# Single-residue variants of a minibinder against shikimate kinase

The target is shikimate kinase from Desulfobacteraceae.

Target sequence: MGPIFLIGYRCTGKTSTGKYLADLLNKTFLDTDLVLESTYGTTIAQMVGRHGWAYFRAKETQTLMNLDLKNSPVIATGGGIILAEENRQFLKENGIVVYLYATASVLTDRISKDENNTDRRPDLTRDSLSLETEKMLEIRTPLYQELAGVSIDTEKYTPKAAALEIKAQLDPGSRTEIS

Starting binder sequence: GLKEKREMLKEQREAAIKYYKNQLILIVKMFKNKQKKLLEAYKSGKTGMTLKHYKKAAKHNIKMFKLDIFSALLSARDYLKEISEKQEEVKRQE

A model of the two together, with the target as the first chain:
């Protein structure tokens, strides 16, 4: 079983689901945002504040291209990682892509309750957040769907249940890998 | 200070323009390559692809290309507008 990339908008549970899945498969877990922050010695918020979003997107691409995939890890990716064409190509060519999703209204609710909000828009009202979420999902959903080999409705699954479902869907073929 | 912030915003604008320009170039290049590879696969006969399947795939690639271009242009417009607003605020404080 090759690398597993989790994609989806913020607050779809990529990190929590990815950690459970890595444990179930006895694989390492990587988070592209954390690898980026470690590599460049700064937070994403600080990087974006100082250098802008374009700089961050370039570093995000470099981080993705330089991931150590030797042991076929489970990788949670940043919500916007699919915006760059070369990132989409890399994901498609290097592993199995799992898309975690929820409706705009559910994601808006989850984002509004997230005490560790890393979004660069801290002063959004609830109505503005809802509009922003809908706009971003309209743009991003076709890109996520194009890549997805497995799709998981996070309204139906807790992170642990989602990981079990992902494992079950990835193990129907001619070979079962035990990690 | 204000001088350092003005220079930072200028650098962010220049970086944004370069980034989105390169993204648009890549989108066009990858689209052309996808259409070329799809046509070659159809004409080779090796894939068993029917004319109907070829046309559907080519149309899908065009749809994704349009979405990529629109997304890149919209993102560039929104971000450059944000930078411009911050530059105007710095000017008002000077």
């Amino acid at each position: 079983m090759g690398p597993i990339f989790l994609i989806g908008y913020r607050c779809t549970g990529k990190t929590s689901t990815g950690k459970y899945l890595a444990d179930l498969l006895n694989k390492t877990f990587l988070d592209t945002d954390l690898v980026l922050e470690s590599t460049y010695g700064t937070t994403i918020a600080q990087m974006v504040g100082r250098h802008g979003w374009a700089y961050f997107r370039a570093k995000e691409t470099q981080t993705l291209m330089n991931l150590d995939l030797k042991n076929s890890p489970v990788i949670a990716t940043g919500g916007g990682i699919i915006l760059a064409e070369e990132n989409r190509q890399f994901l498609k060519e290097n592993g199995i892509v799992v898309y975690l999703y929820a409706t705009a209204s559910v994601l808006t609710d989850r984002i509004s309750k997230d005490e560790n909000n890393t979004d660069r828009r801290p002063d959004l009202t609830r109505d503005s957040l809802s509009l922003e979420t809908e706009k971003m999902l309209e743009i991003r959903t076709p890109l996520y769907q194009e890549l997805a080999g497995v799709s998981i409705d996070t309204e139906k699954y807790t992170p642990k249940a989602a990981a079990l479902e992902i494992k079950a869907q990835l193990d129907p073929g001619s070979r079962t890998e035990i990690s | 200070g204000l001088k350092e912030k003005r220079e930072m915003l200028k650098e962010q604008r220049e970086a944004a323009i370069k980034y989105y320009k390169n993204q648009l170039i890549l989108i066009v290049k990858m689209f052309k390559n996808k259409q070329k590879k799809l046509l070659e696969a159809y004409k080779s006969g090796k894939t068993g692809m029917t004319l109907k399947h070829y046309k559907k795939a080519a149309k899908h690639n065009i749809k994704m290309f349009k979405l990529d271009i629109f997304s890149a242009l919209l993102s560039a417009r929104d971000y450059l507008k944000e930078i411009s607003e911050k530059q105007e605020e710095v000017k008002r404080q000077e």

All structures and changes in binding described here are computational predictions, and none has been checked by experiment.

## 1. Y19H

The swap Y19H, in binder helix 1, gives a predicted loss against the starting design, which is the first template. Tyr19 rests against target Ala54 and Arg57, whereas the histidine design cannot be placed reliably. A smaller, more polar ring may cover this patch less well. The template keeps Tyr19.

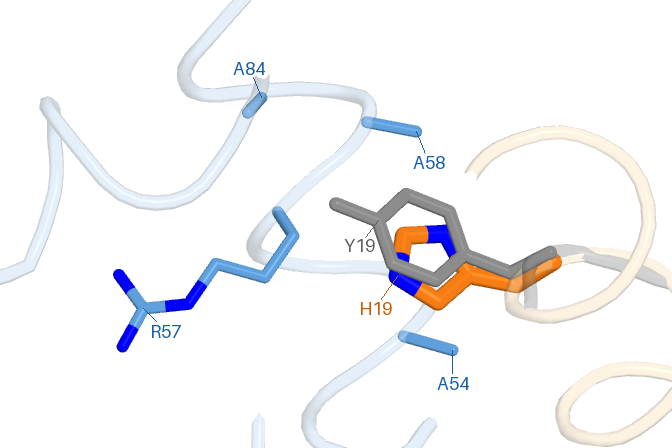
Y19H laid onto the template's pose near target Ala54, Arg57, Ala58 and Ala84, with the old side chain gray, the new one orange and target residues blue. The close-ups each come from a single predicted structure, whose polar contacts are dashed; the text counts only contacts that most of the models share.

## 2. Q12R

With Q12R in helix 1, the design is less likely to bind, by the model. Gln12 hydrogen-bonds to the backbone of target Gly49 and Arg50 and lies against His51 and Gly52, where a helix ends. The arginine design's pose is uncertain, but a compact amide plausibly fits this backbone better than a long, charged side chain. Gln12 stays.

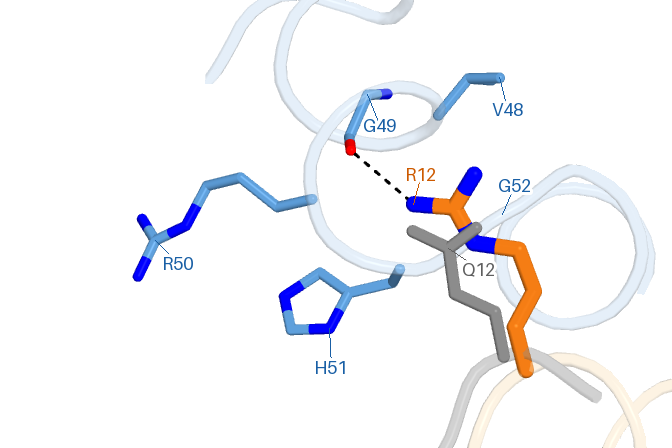
Q12R beside target residues Val48 to Gly52.

## 3. M64Q

The helix 2 swap M64Q underperforms the template in silico. Met64 lies against target Glu146, and no dependable pose shows what glutamine does instead. Although the two are similar in length, a polar amide may be a poorer partner for the aliphatic part of the glutamate. Met64 is retained.

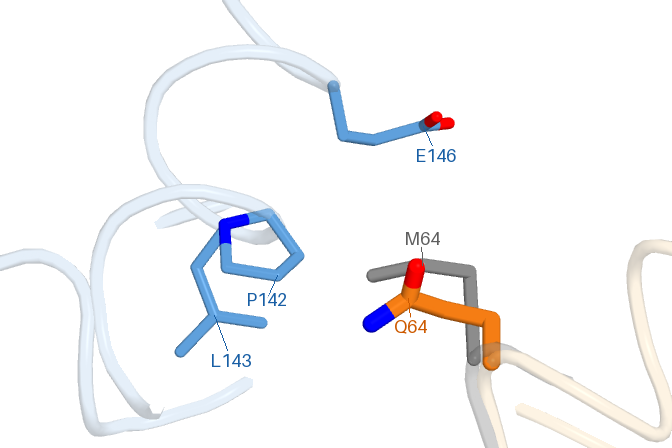
M64Q laid onto the template's pose near target Pro142, Leu143 and Glu146.

## 4. Q12F

When helix 1 carries Q12F, the modelled interaction gets weaker. The new contacts are unresolved, but a phenyl ring cannot reproduce the hydrogen bonds from Gln12 to the backbone of target Gly49 and Arg50. Together with Q12R, this suggests that the site needs a well-placed donor of modest size. The swap is dropped.

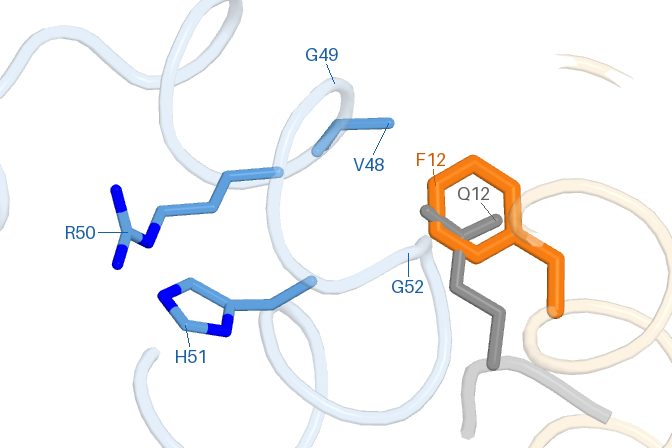
Q12F with target Gly49, Arg50, His51 and Gly52.

## 5. M8Y

The design with M8Y, in helix 1, scores below the template in the model. Met8 leans on target Arg50, while the tyrosine design has no trustworthy pose. A flexible methionine may follow the arginine side chain more easily than a rigid ring can. The template is unchanged.

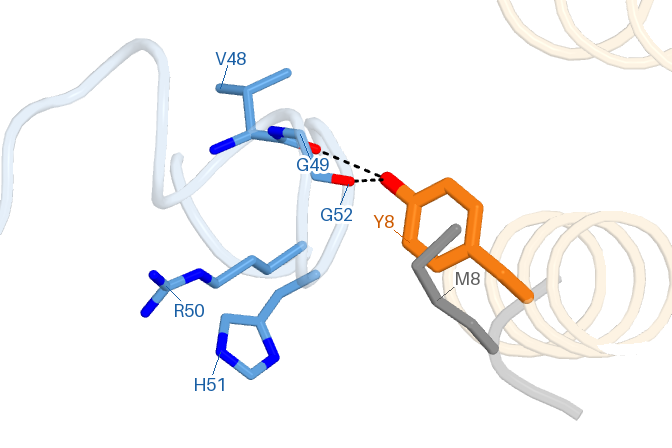
M8Y near target Arg50 and its neighbours from Val48 to Gly52.

## 6. Y79N

In helix 2, Y79N produces a large predicted gain. Tyr79 sits against target Gly52 and Trp53 and hydrogen-bonds to the Trp53 backbone, whereas Asn79 only grazes Trp53 and Ala54. The contacts alone do not explain the gain, since the swap removes interactions. One possibility is that the bulky ring hinders the seating of the rest of the binder. This design becomes the template.

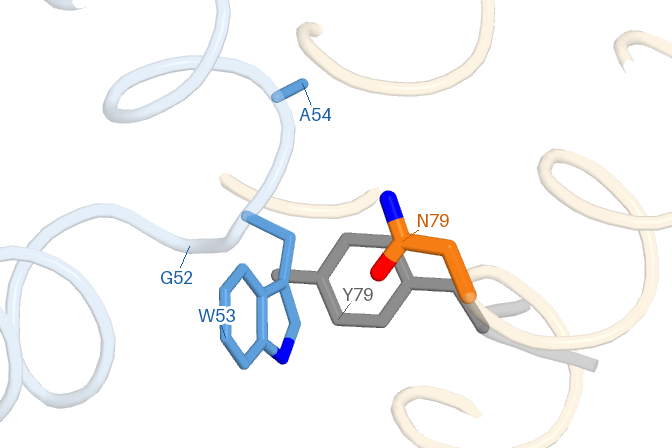
Y79N next to target Gly52, Trp53 and Ala54.

## 7. Q12R with Asn79

Made on the template carrying Asn79, Q12R gives a large predicted loss. Arg12 still contacts target His51 and Gly52 and hydrogen-bonds to the Gly49 backbone, but the bond to the Arg50 backbone is gone. One turn away on helix 1, binder Met8 also loses its contact with target Arg50. Arginine thus appears to disturb the fit around this target helix end, in line with the earlier swaps at this position. Gln12 is kept.

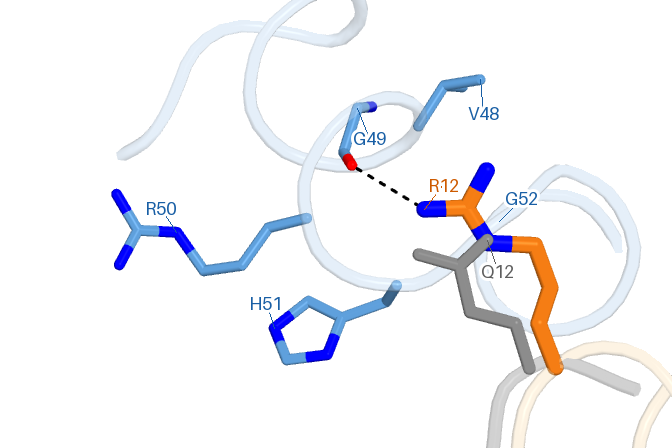
Q12R in the Asn79 background, beside target Val48 to Gly52.

## 8. S71I

With S71I in helix 2, the modelled interaction gets stronger. Ser71 scarcely reaches target Leu83, Ile139 and Leu143, while Ile71 settles against Ile139 and Leu143. A branched hydrocarbon probably suits this hydrophobic patch better than a small hydroxyl group does.

Elsewhere, binder Tyr19, Met30 and His60 gain packing contacts with target Ala58, Glu86 and Glu146, respectively, and binder Gln23 loses its contact with target Ala84. Ile71 joins Asn79 in the template.

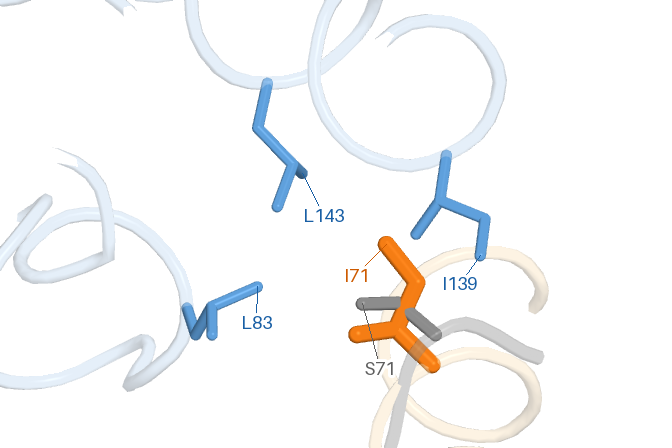
S71I facing target Leu83, Ile139 and Leu143.

## 9. L26K

The helix 1 swap L26K leaves predicted binding about the same. Leu26 rests on target Glu86, and Lys26 keeps that contact while adding a salt bridge to it. The cost of desolvating the charges and ordering the lysine may cancel the attraction. Leu26 remains.

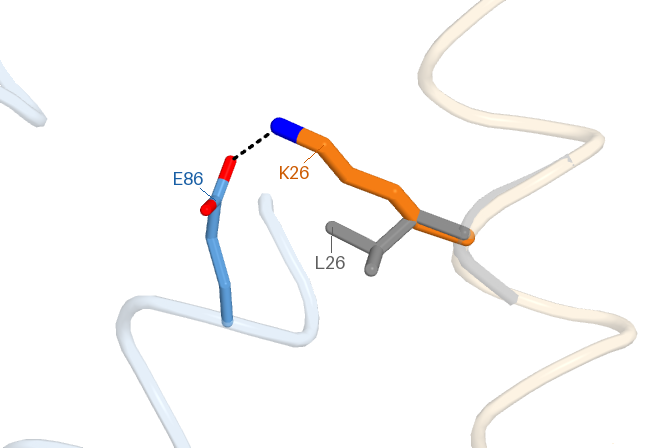
L26K alongside target Glu86.

## 10. I71W

The design with I71W in helix 2 is far less likely to bind, by the model. Ile71 contacts target Ile139 and Leu143, whereas Trp71 keeps Ile139 but exchanges Leu143 for Leu83. The indole is probably too large or too flat for the space. With serine also behind isoleucine, the site seems to select for shape as well as hydrophobicity. The template keeps Ile71.

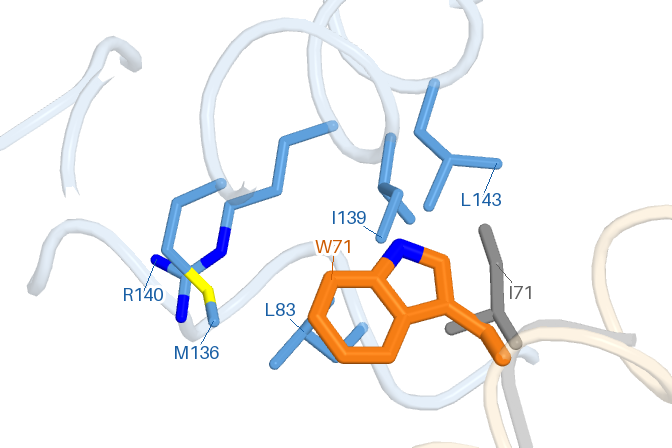
I71W among target Leu83, Met136, Ile139, Arg140 and Leu143.

## 11. A15F

A15F, in helix 1, outperforms the template in silico. Ala15 makes only glancing contact with target Ala54, while Phe15 extends across Ala54, Tyr55 and Ala58. The small target alanines likely leave room for a ring to lie against the helix and bury nonpolar surface. Phe15 is carried forward with Ile71 and Asn79.

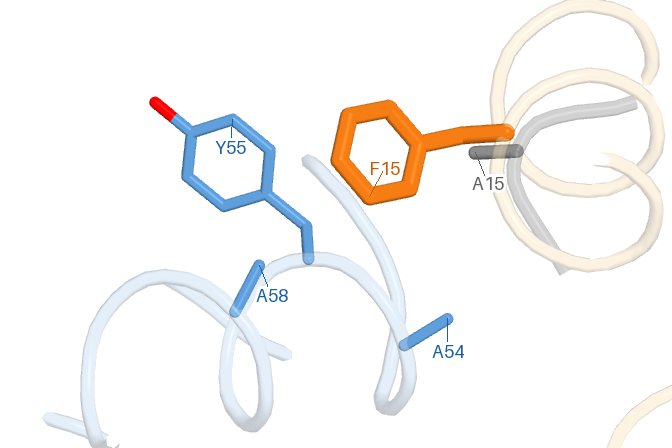
A15F opposite target Ala54, Tyr55 and Ala58.

## 12. E82D

With E82D in helix 2, the modelled interaction is essentially unchanged. Glu82 only brushes target Trp53, and the shorter Asp82 has no persistent target contact. So marginal a contact probably contributes little, and the charge is conserved. The swap is not adopted.

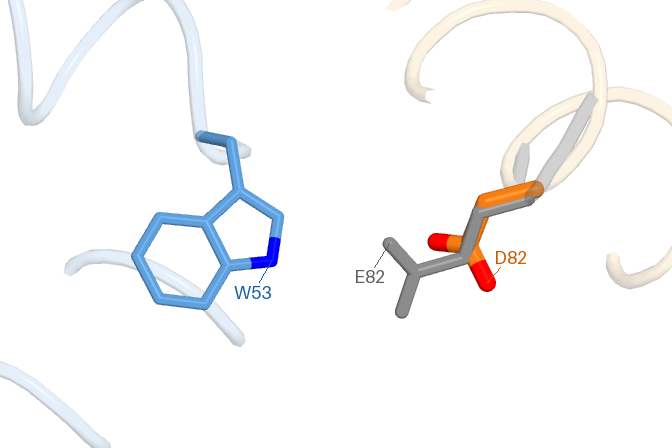
E82D near target Trp53.

## 13. H53E

The design with H53E, in binder helix 2, scores about level with the template in silico. Neither His53 nor Glu53 of the binder stays in contact with the target, which likely explains why the added charge makes little difference. His53 is retained.

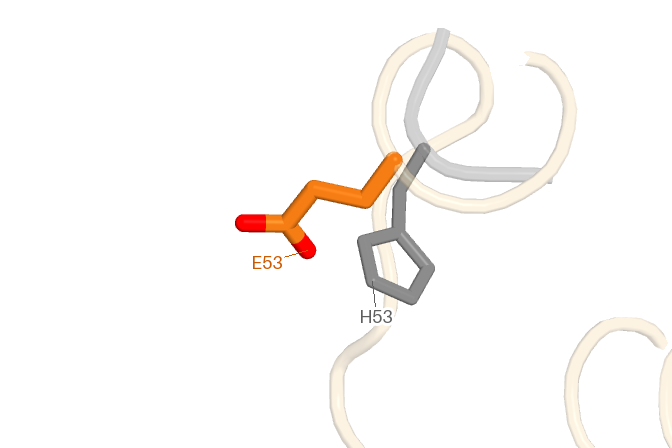
H53E, with no target residue close enough to be drawn.

## 14. R77E

Reversing a helix 2 charge with R77E brings neither a clear predicted gain nor a loss. Arg77 lies near target Lys135, which is also positive. Glu77 removes this pairing but forms no lasting contact of its own. The repulsion may be weak because both long side chains can move and are screened by water. Arg77 stays.

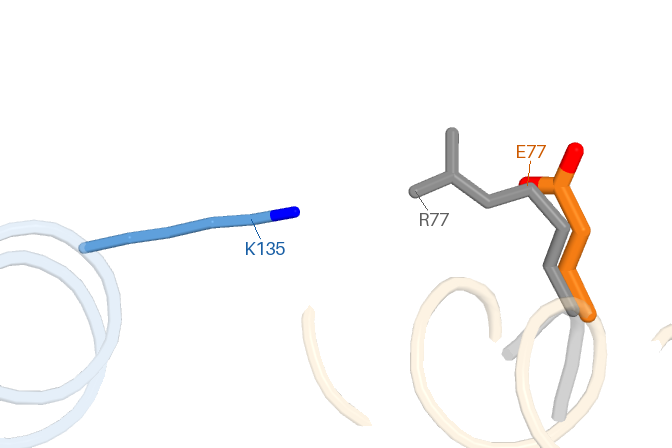
R77E near target Lys135.

## 15. D68N

With D68N in helix 2, the design is about as likely to bind as the template, by the model. Asp68 forms a salt bridge with target Arg88 but sits close to the negative Glu85. Asn68 hydrogen-bonds to both and rests against Glu85. Relief of the repulsion and the new hydrogen bonds plausibly offset the lost salt bridge. The template keeps Asp68.

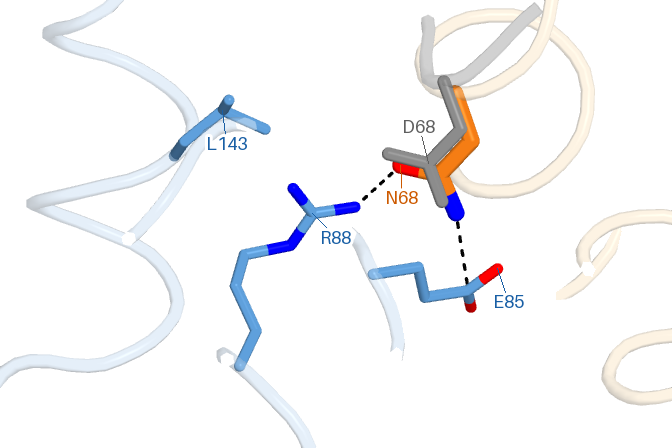
D68N with target Glu85, Arg88 and Leu143.

## Final design and interface preferences

The best design combines A15F, S71I and Y79N. It scores far above the starting design in silico, and its interface is predicted with confidence.

Final binder sequence: GLKEKREMLKEQREFAIKYYKNQLILIVKMFKNKQKKLLEAYKSGKTGMTLKHYKKAAKHNIKMFKLDIFIALLSARDNLKEISEKQEEVKRQE

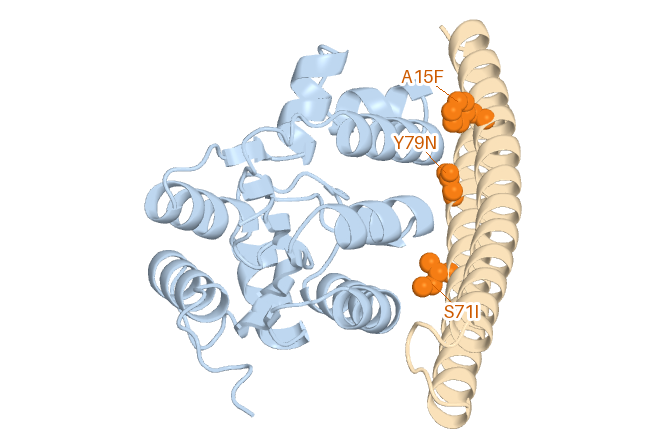
The final complex, with the target pale blue, the binder pale orange and the side chains from A15F, S71I and Y79N as orange spheres.

On binder helix 1, the predictions favor glutamine at position 12, bonding to the backbone of target Gly49 and Arg50, with a flexible methionine at position 8. They also favor the aromatic pair Phe15 and Tyr19 over the target surface around Ala54 and Ala58. Binder Met30 and Lys34 meet the region around target Glu85, although neither is varied here.

On helix 2, the predictions favor a medium-sized aliphatic residue, isoleucine, at position 71 against target Ile139 and Leu143. The untested binder residues Leu67 and Leu74 flank it. Methionine is preferred to glutamine at position 64, where it shares target Glu146 with binder His60. At position 79, near target Trp53, the small asparagine is strongly preferred to tyrosine despite making less contact.

By the model, the binder residues to avoid are tryptophan or serine at 71, tyrosine at 8 or 79, arginine or phenylalanine at 12, histidine at 19 and glutamine at 64. The charge changes at 26, 53, 68 and 77 and the shorter acid at 82 make little predicted difference, so this surface appears to reward side chains of fitting size and shape more than added charge pairing.